Researcher: The target is a DUF3489 domain-containing protein from Phyllobacteriaceae, possibly just one domain of it, and the binder is a nanobody.

The target sequence is: MPTTPDTAPKASRSVGATPTKADLMLKKLKSAKGATIEAMMEATGWQAHSVRGFLSGTVKKKFGLSLTSEAGKDGIRRYRIGNGVAAEG

The starting nanobody is: EVQLVESGGGLVQAGGSLRLFCAASGFTILYQYFAWLRQAPGKRREWVALILESGSTFYADSVKDRFTISRDNAKNTVSLQMNSLKPEDTAIYFCARPLDKGRFLWGQGTQVTVSS

This is the structural model for those sequences.
């Protein structure tokens, strides 16, 4: 399919004009409270196993980010990225 | 053959600005994930800014609204603009990209020292 120059100047000059699933996931994980698996499923449209695979494969292994999780007083586990890098724990 | 080299560090007064550069050789940075990290004396290395393959950027809370990561594809560099610098920003700064199995490629780092 030819993507002609006529389509090149749309909002592509604006970096990140359309957020990817990775963008959405990191936004959730960066938030102060973090994110539940369910919230990440809603944000991406992914099934739970795909969300969990992204956390282990992309966030930790590809991006190298420290991933933590804690259960709140409500018993619900929330995930977030911390300041450290994954290779160092 | 594949290499990242950081530059642009130095001594600056609190409230000042610096711009760091990360030059890539042996590969192109176009549409690739990069991170800036820093390590202060006696502390663990921490990330400060990310640029995703999409071009989206994310920042550690401690530097948000003061630091800006950007990519210059024509020069094959990633840069970090650091404004409103504080003494706690003193550290060796590294740019990094992921390798296989969760490891990073990064250079020797560039020292940033912010005096009060």
């Amino acid at each position: 399919m030819p993507t002609t120059p006529d389509t090149a100047p749309k909002a592509s000059r604006s970096v990140g004009a359309t957020p990817t699933k990775a963008d959405l996931m990191l936004k959730k994980l960066k938030s102060a409270k973090g994110a539940t698996i369910e919230a990440m499923m809603e944000a991406t449209g992914w099934q739970a196993h795909s969300v969990r695979g992204f956390l282990s494969g992309t966030v930790k292994k590809k991006f190298g980010l420290s991933l933590t999780s804690e259960a709140g007083k409500d018993g619900i586990r929330r995930y977030r990225i911390g300041n450290g890098v994954a290779a160092e724990g | 053959e594949v290499q990242l080299v950081e530059s642009g560090g130095g001594l600056v007064q609190a409230g000042g600005s610096l711009r760091l550069f990360c030059a890539a050789s042996g590969f192109t940075i176009l549409y690739q994930y990069f991170a800036w990290l820093r390590q202060a004396p006696g502390k663990r290395r921490e990330w400060v800014a990310l640029i995703l393959e999409s071009g989206s950027t994310f920042y550690a809370d401690s530097v948000k609204d003061r630091f800006t990561i950007s990519r210059d594809n024509a020069k094959n560099t990633v840069s970090l603009q650091m404004n409103s610098l504080k003494p706690e920003d003193t550290a060796i700064y590294f740019c990094a990209r992921p390798l296989d199995k969760g490891r990073f490629l990064w250079g020797q780092g560039t020292q940033v020292t912010v005096s009060s």

Where is the site?

Modeller: It spans the target's helical residues from Ala22 to Lys30 and Lys61 to Phe63, the loop at Gly64 and Leu65, and the stretch from Ile81 to Gly89. Numbering is sequential along each chain, not an antibody scheme. All structures and binding outcomes here are computed, not measured. Each mutant is compared with its parent, the best design so far.

Researcher: The nanobody's Phe104, in CDR3, rests against target Phe63 and Gly64. Which way does Phe104Val push predicted binding?

Modeller: Sharply downward, with no reliable pose. Valine, short and branched near the backbone, probably cannot fill the space the ring leaves.

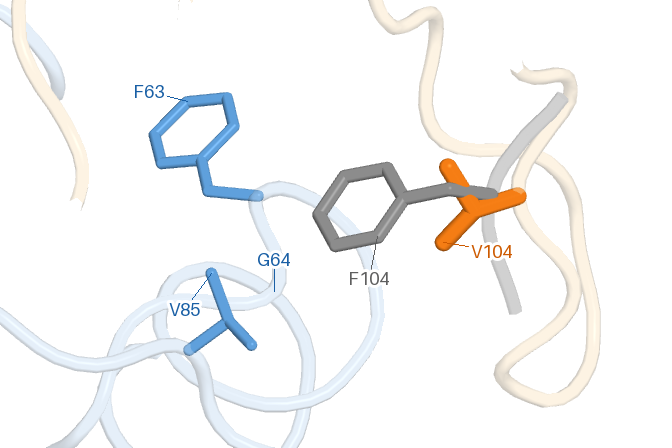
Phe104Val overlaid on the parent's pose near Phe63, Gly64 and Val85, with the old side chain gray, the new one orange and target residues blue. The close-ups each come from a single predicted structure, whose polar contacts are dashed; the discussion ignores those that don't recur across predictions.

Researcher: Glu53, in CDR2, forms a salt bridge with target Lys62. What would you anticipate from Glu53Asp?

Modeller: A large decline in predicted binding, leaving the complex uncertain. The charge is preserved, so the shorter side chain may simply lack the reach.

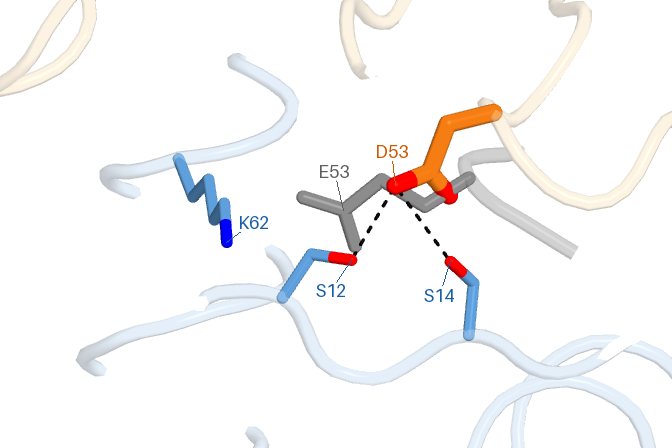
Glu53Asp beside target Ser12, Ser14 and Lys62.

Researcher: Tyr33, in CDR1, lies against target Phe63 and hydrogen-bonds to its backbone. What's the likely effect of Tyr33Ile?

Modeller: Likely a heavy loss in binding, with no convincing placement. Isoleucine offers neither the ring nor the hydroxyl, and either could matter.

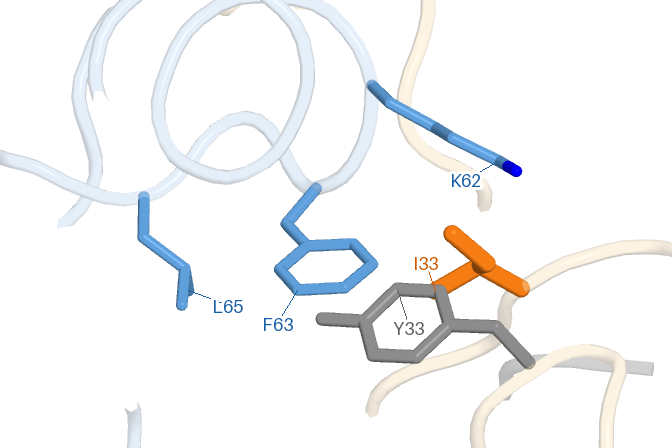
Tyr33Ile beside target Lys62, Phe63 and Leu65.

Researcher: Tyr59, in CDR2, hydrogen-bonds through its backbone to target Lys30. Is Tyr59Phe favourable or unfavourable?

Modeller: Favourable in the prediction, so this mutant becomes the parent. The backbone bond persists, as it needs no side-chain hydroxyl. The contacts don't explain the gain.

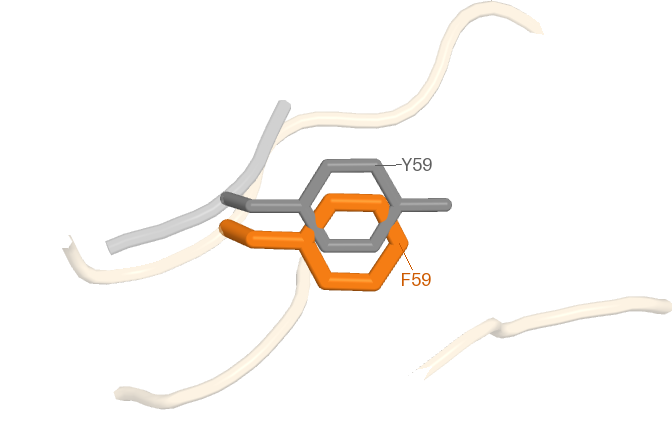
Tyr59Phe, with no target residue close enough to be drawn.

Researcher: In this parent, Phe104 touches target Lys62, Phe63, Gly64 and Ala87. Does Phe104Leu tighten or loosen the modelled complex?

Modeller: It tightens it, and is carried forward. Leucine keeps the Gly64 and Ala87 contacts, and its backbone hydrogen-bonds to that of target Glu88, as does the backbone of nanobody Gly102. The nanobody's Leu52 also reaches target Ala22, and its Lys101 meets target Lys61. Leucine may be long enough to pack yet compact enough to let CDR3 settle against the target's tail.

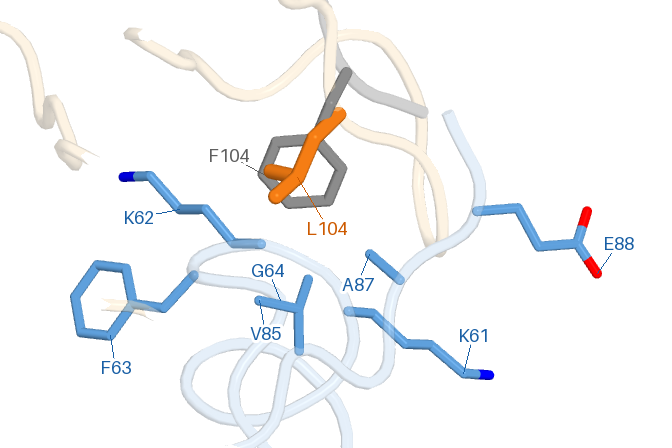
Phe104Leu among target Phe63, Gly64, Ala87 and Glu88.

Researcher: Leu52, in CDR2, nestles among target Ala22, Asp23, Leu26 and Phe63. What does Leu52Tyr do to predicted affinity?

Modeller: It reduces it greatly, and no dependable pose emerges. The space against that helix probably suits leucine but not a long, rigid ring.

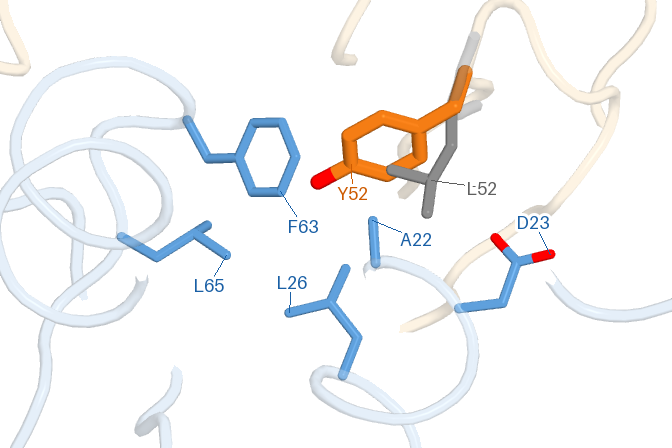
Leu52Tyr overlaid on the parent's pose near target Ala22, Asp23, Leu26 and Phe63.

Researcher: Gly102, in CDR3, makes backbone hydrogen bonds with target Lys61 and Glu88. In which direction does Gly102Asp move binding?

Modeller: Far downward in the model, which cannot place the nanobody with confidence. Glycine permits backbone shapes that other residues resist, and these bonds may need one. An acid near Glu88 could add repulsion.

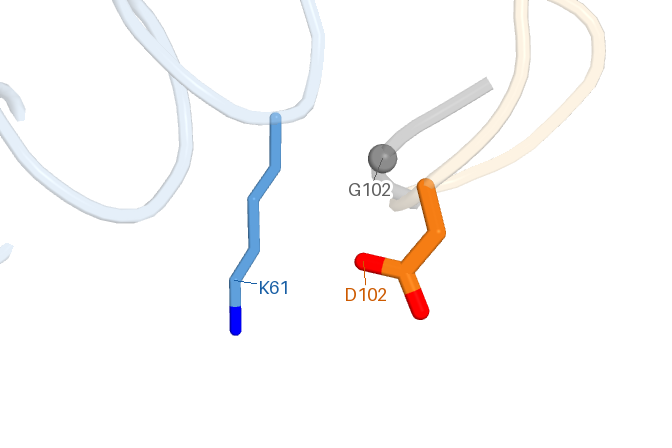
Gly102Asp overlaid on the parent's pose near target Lys61.

Researcher: Tyr33 contacts target Phe63, Ser54 and Ser56 in CDR2 hydrogen-bond to target Asp23, and Phe59's backbone bonds to target Lys30. What would you expect from Tyr33Phe, Ser54Asp, Ser56Asn and Phe59Pro together?

Modeller: A steep decline in predicted binding, without a trustworthy pose. The mutant loses Tyr33's hydroxyl, puts an acid beside Asp23 and constrains the backbone with proline. Any of these might hurt, but none is isolated.

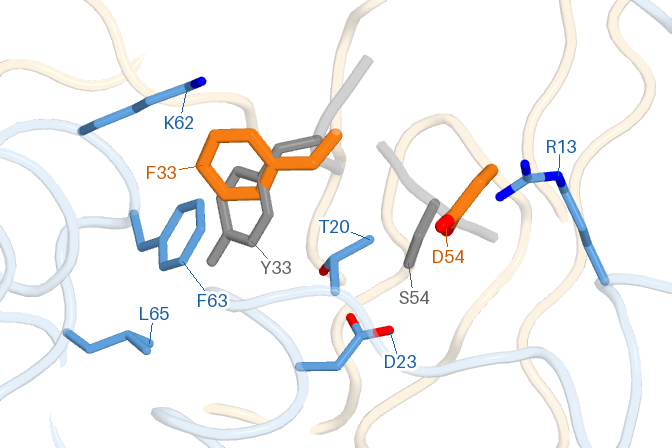
Tyr33Phe and Ser54Asp overlaid on the parent's pose near target Asp23, Lys62 and Phe63.

Researcher: The nanobody's Ile29 and Leu30, in CDR1, make no lasting contact, Ser56 bonds to target Asp23, and Lys101 in CDR3 leans on target Lys61. What's the likely effect of Ile29Val, Leu30Ser, Ser56Ala and Lys101Arg?

Modeller: Likely a gain in binding, and all four enter the parent. Val29 and Ser30 still have no steady partner, Ala56 only grazes Asp23, and Arg101 only brushes Lys61. The nanobody's framework Trp47 picks up target Ile81. No single substitution can take the credit, though Ser56's hydrogen bond appears dispensable here.

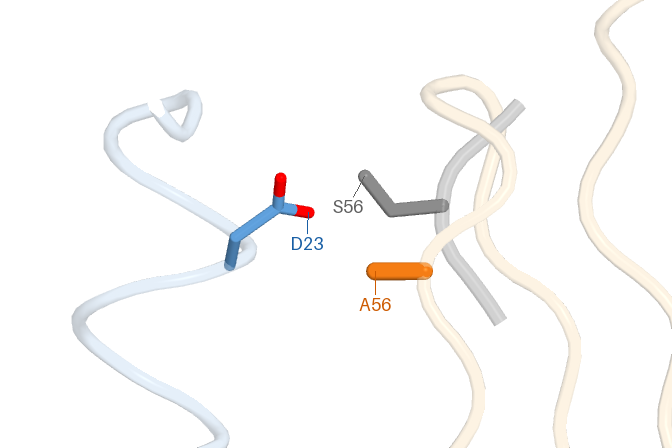
Ser56Ala beside target Asp23.

Researcher: Phe58, in CDR2, covers target Leu26 and Lys27, while Tyr33, Ser54 and Gly102 keep their hydrogen bonds. Is combining Tyr33Phe, Ser54Val, Phe58Val and Gly102Ser favourable?

Modeller: Strongly unfavourable in the prediction, with the pose unresolved. Hydrogen-bonding hydroxyls, a packing ring and glycine's flexibility all go at once, so the cause cannot be assigned.

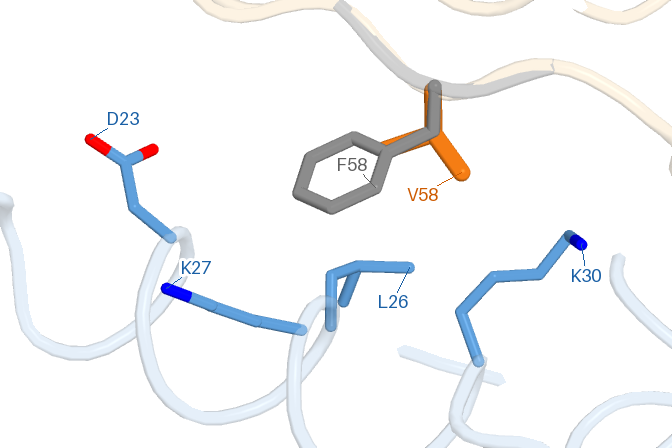
Phe58Val overlaid on the parent's pose near target Asp23, Leu26, Lys27 and Lys30.

Researcher: Does Phe58Asp alone, replacing that ring over target Leu26 and Lys27, tighten or loosen the modelled complex?

Modeller: It loosens it severely, leaving no credible arrangement. Nearby lysines might seem to invite an acid, but the ring probably serves to cover Leu26 and the hydrocarbon stem of Lys27, which aspartate cannot do.

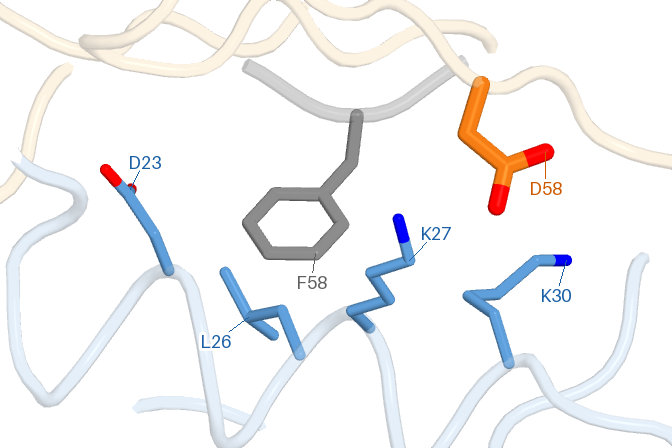
Phe58Asp beside target Asp23, Leu26, Lys27 and Lys30.

Researcher: Leu52 and Ser54 meet the target's helix around Asp23, while Gly102 and Arg103 in CDR3 meet target Glu88. What do Leu52Arg, Ser54Leu, Gly102Tyr and Arg103Glu do to affinity?

Modeller: They cut predicted affinity drastically, and the docking is uncertain. Crowding at the helix, a distorted CDR3 and an acid facing Glu88 are all plausible causes, and this mutant cannot separate them.

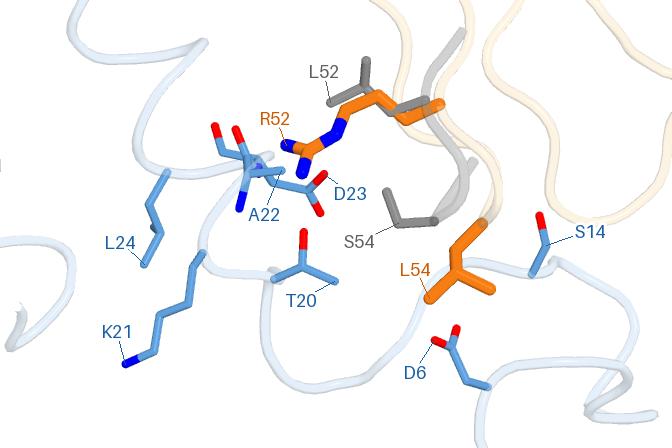
Leu52Arg and Ser54Leu overlaid on the parent's pose near target Thr20, Ala22 and Asp23.

Researcher: Leu104 sits against target Gly64 and Ala87 and pairs backbones with Glu88. Which way does Leu104Tyr push predicted binding?

Modeller: Steeply downward. Tyrosine does hydrogen-bond to the backbone of target Lys61, Lys62 and Gly64, and touches Lys62, Phe63, Gly64 and Gly89. But the pairing with Glu88 goes, along with nanobody Gly102's backbone bonds and Trp47's contact with target Ile81. The bulkier residue seems to win its own contacts by displacing the loop.

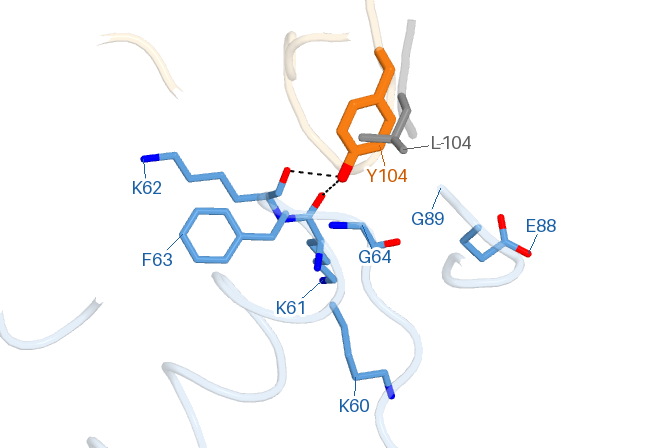
Leu104Tyr among target Lys61, Lys62, Phe63, Gly64, Glu88 and Gly89.

Researcher: Tyr31, in CDR1, has no consistent contact with the target. What would you anticipate from Tyr31Asn?

Modeller: Essentially no change in predicted binding, so the parent stays. Asparagine finds no steady partner either, and nanobody Leu52 loses touch with target Ala22. Position 31 probably contributes little to the interface.

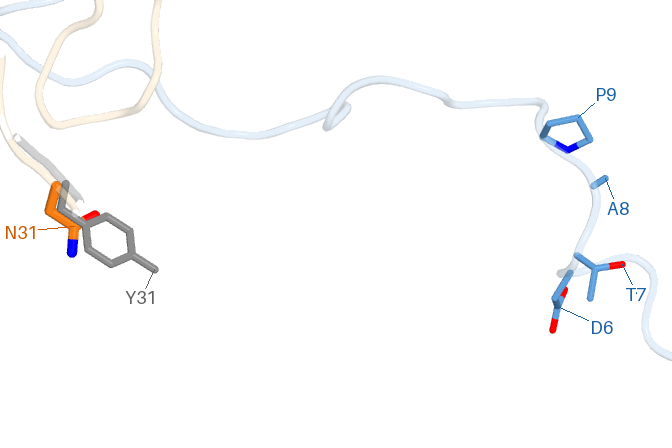
Tyr31Asn near target Asp6, Thr7, Ala8 and Pro9.

Researcher: What's the likely effect of Leu104Glu, at the position touching target Gly64, Ala87 and Glu88?

Modeller: Likely a major loss in binding, and the model settles on no pose. A charge is probably costly in this nonpolar spot, especially near Glu88.

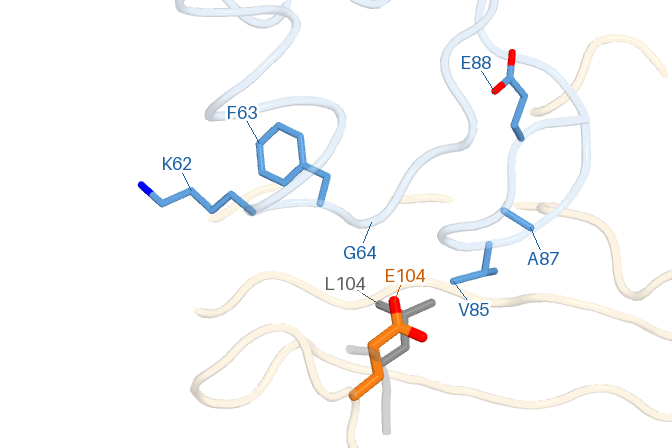
Leu104Glu among target Phe63, Gly64, Ala87 and Glu88.

Researcher: Pro98, in CDR3, presses against target Lys62. Is Pro98Asp favourable or unfavourable?

Modeller: Very unfavourable in the prediction, with no well-defined complex. Aspartate could in principle pair with the lysine, but proline's nonpolar ring and its bracing of the loop may matter more.

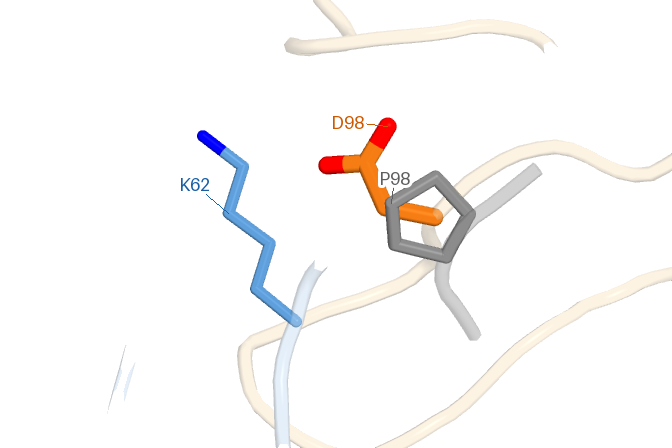
Pro98Asp overlaid on the parent's pose near target Lys62.

Researcher: Leu50, in CDR2, meets target Leu65. Does Leu50Trp tighten or loosen the modelled complex?

Modeller: It loosens it substantially, and the placement becomes unreliable. Both residues are hydrophobic, so tryptophan's bulk is the probable problem.

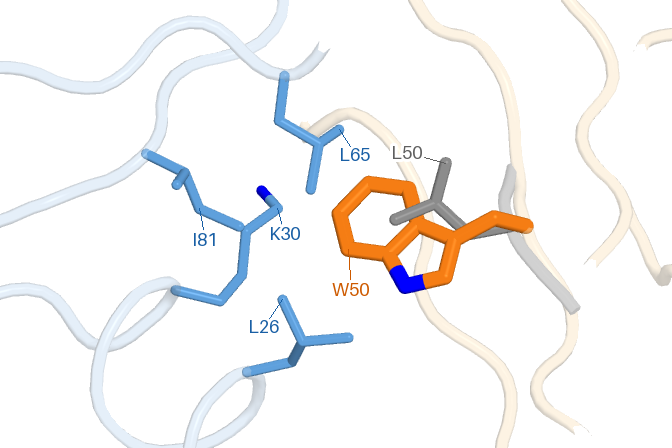
Leu50Trp among target Leu26, Lys30, Leu65 and Ile81.

Researcher: What does Phe58Leu, over target Leu26 and Lys27, do to predicted affinity?

Modeller: It lowers it a great deal. Leucine keeps Leu26 but trades Lys27 for target Lys30. The nanobody also loses its contacts from Trp47 to Ile81, Leu52 to Ala22 and Gly102 to Glu88. Hydrophobicity alone seems insufficient, and the broad ring may set how the whole nanobody sits.

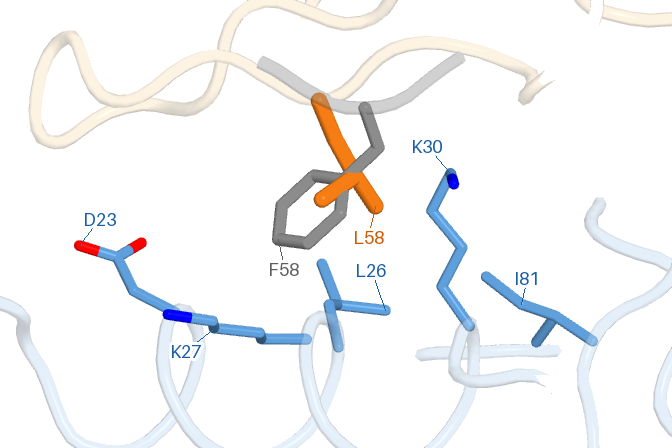
Phe58Leu beside target Leu26, Lys27, Lys30 and Ile81.

Researcher: Ser54 bonds to target Asp23, Pro98 touches target Lys62, and Gly102 and Leu104 pair with target Glu88. Which way do Ser54Gly, Pro98Val, Gly102Arg and Leu104Ile push binding?

Modeller: Far downward in the prediction, with no pose to trust. Losing the serine's hydroxyl or reshaping CDR3 could be responsible, but the effects are entangled.

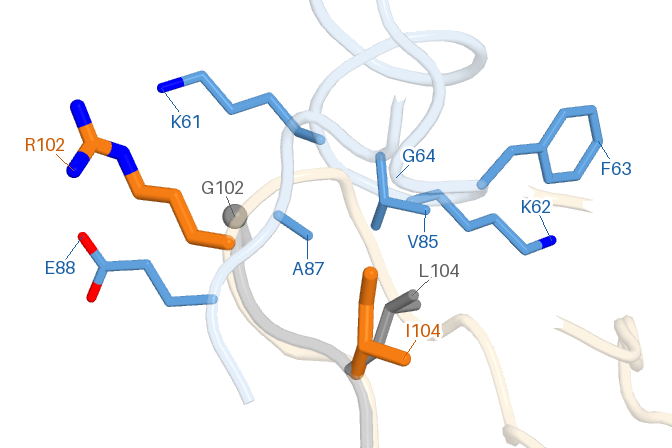
Leu104Ile and Gly102Arg overlaid on the parent's pose near target Lys61, Gly64, Ala87 and Glu88.

Researcher: Which design is best overall?

Modeller: The one carrying Ile29Val, Leu30Ser, Ser56Ala, Tyr59Phe, Lys101Arg and Phe104Leu. It is predicted to bind far better than the start, with a confidently modelled interface.

Its sequence is: EVQLVESGGGLVQAGGSLRLFCAASGFTVSYQYFAWLRQAPGKRREWVALILESGATFFADSVKDRFTISRDNAKNTVSLQMNSLKPEDTAIYFCARPLDRGRLLWGQGTQVTVSS

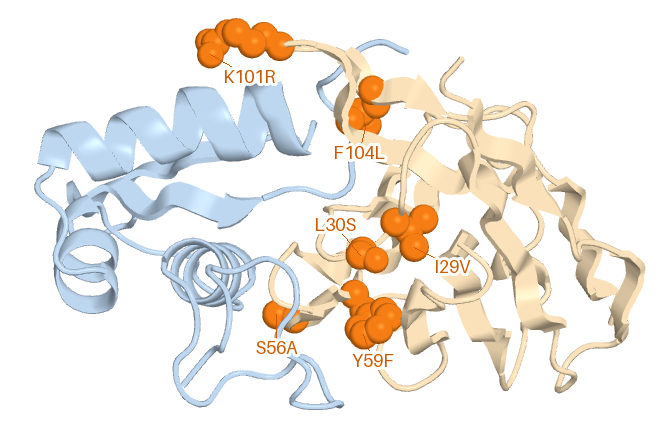
The whole final complex, with the target pale blue, the nanobody pale orange and the side chains that differ from the start as orange spheres.

Researcher: So what does this target want from a binder?

Modeller: The predictions favour closely fitted nonpolar side chains: Leu50 against target Leu65, Leu52 and aromatic Phe58 against the helix bearing Leu26, and Pro98 against Lys62. Around these, they favour Tyr33 at target Phe63 and the full reach of Glu53 toward Lys62. In CDR3, Gly102 and Leu104 appear to allow backbone pairing with target Glu88.

Ser54's bond to target Asp23 persists but is never tested alone. The framework contacts, including Trp47 around target Asn83 and Asp61's salt bridge to target Lys30, are untested. Nanobody positions 29 to 31 and 56 look more tolerant.

The predictions argue against extra bulk at nanobody positions 50 and 52, a smaller residue at 58, and valine or tyrosine at 104. They also disfavour acids at 58, 98, 102 and 104, however inviting the target's lysines look.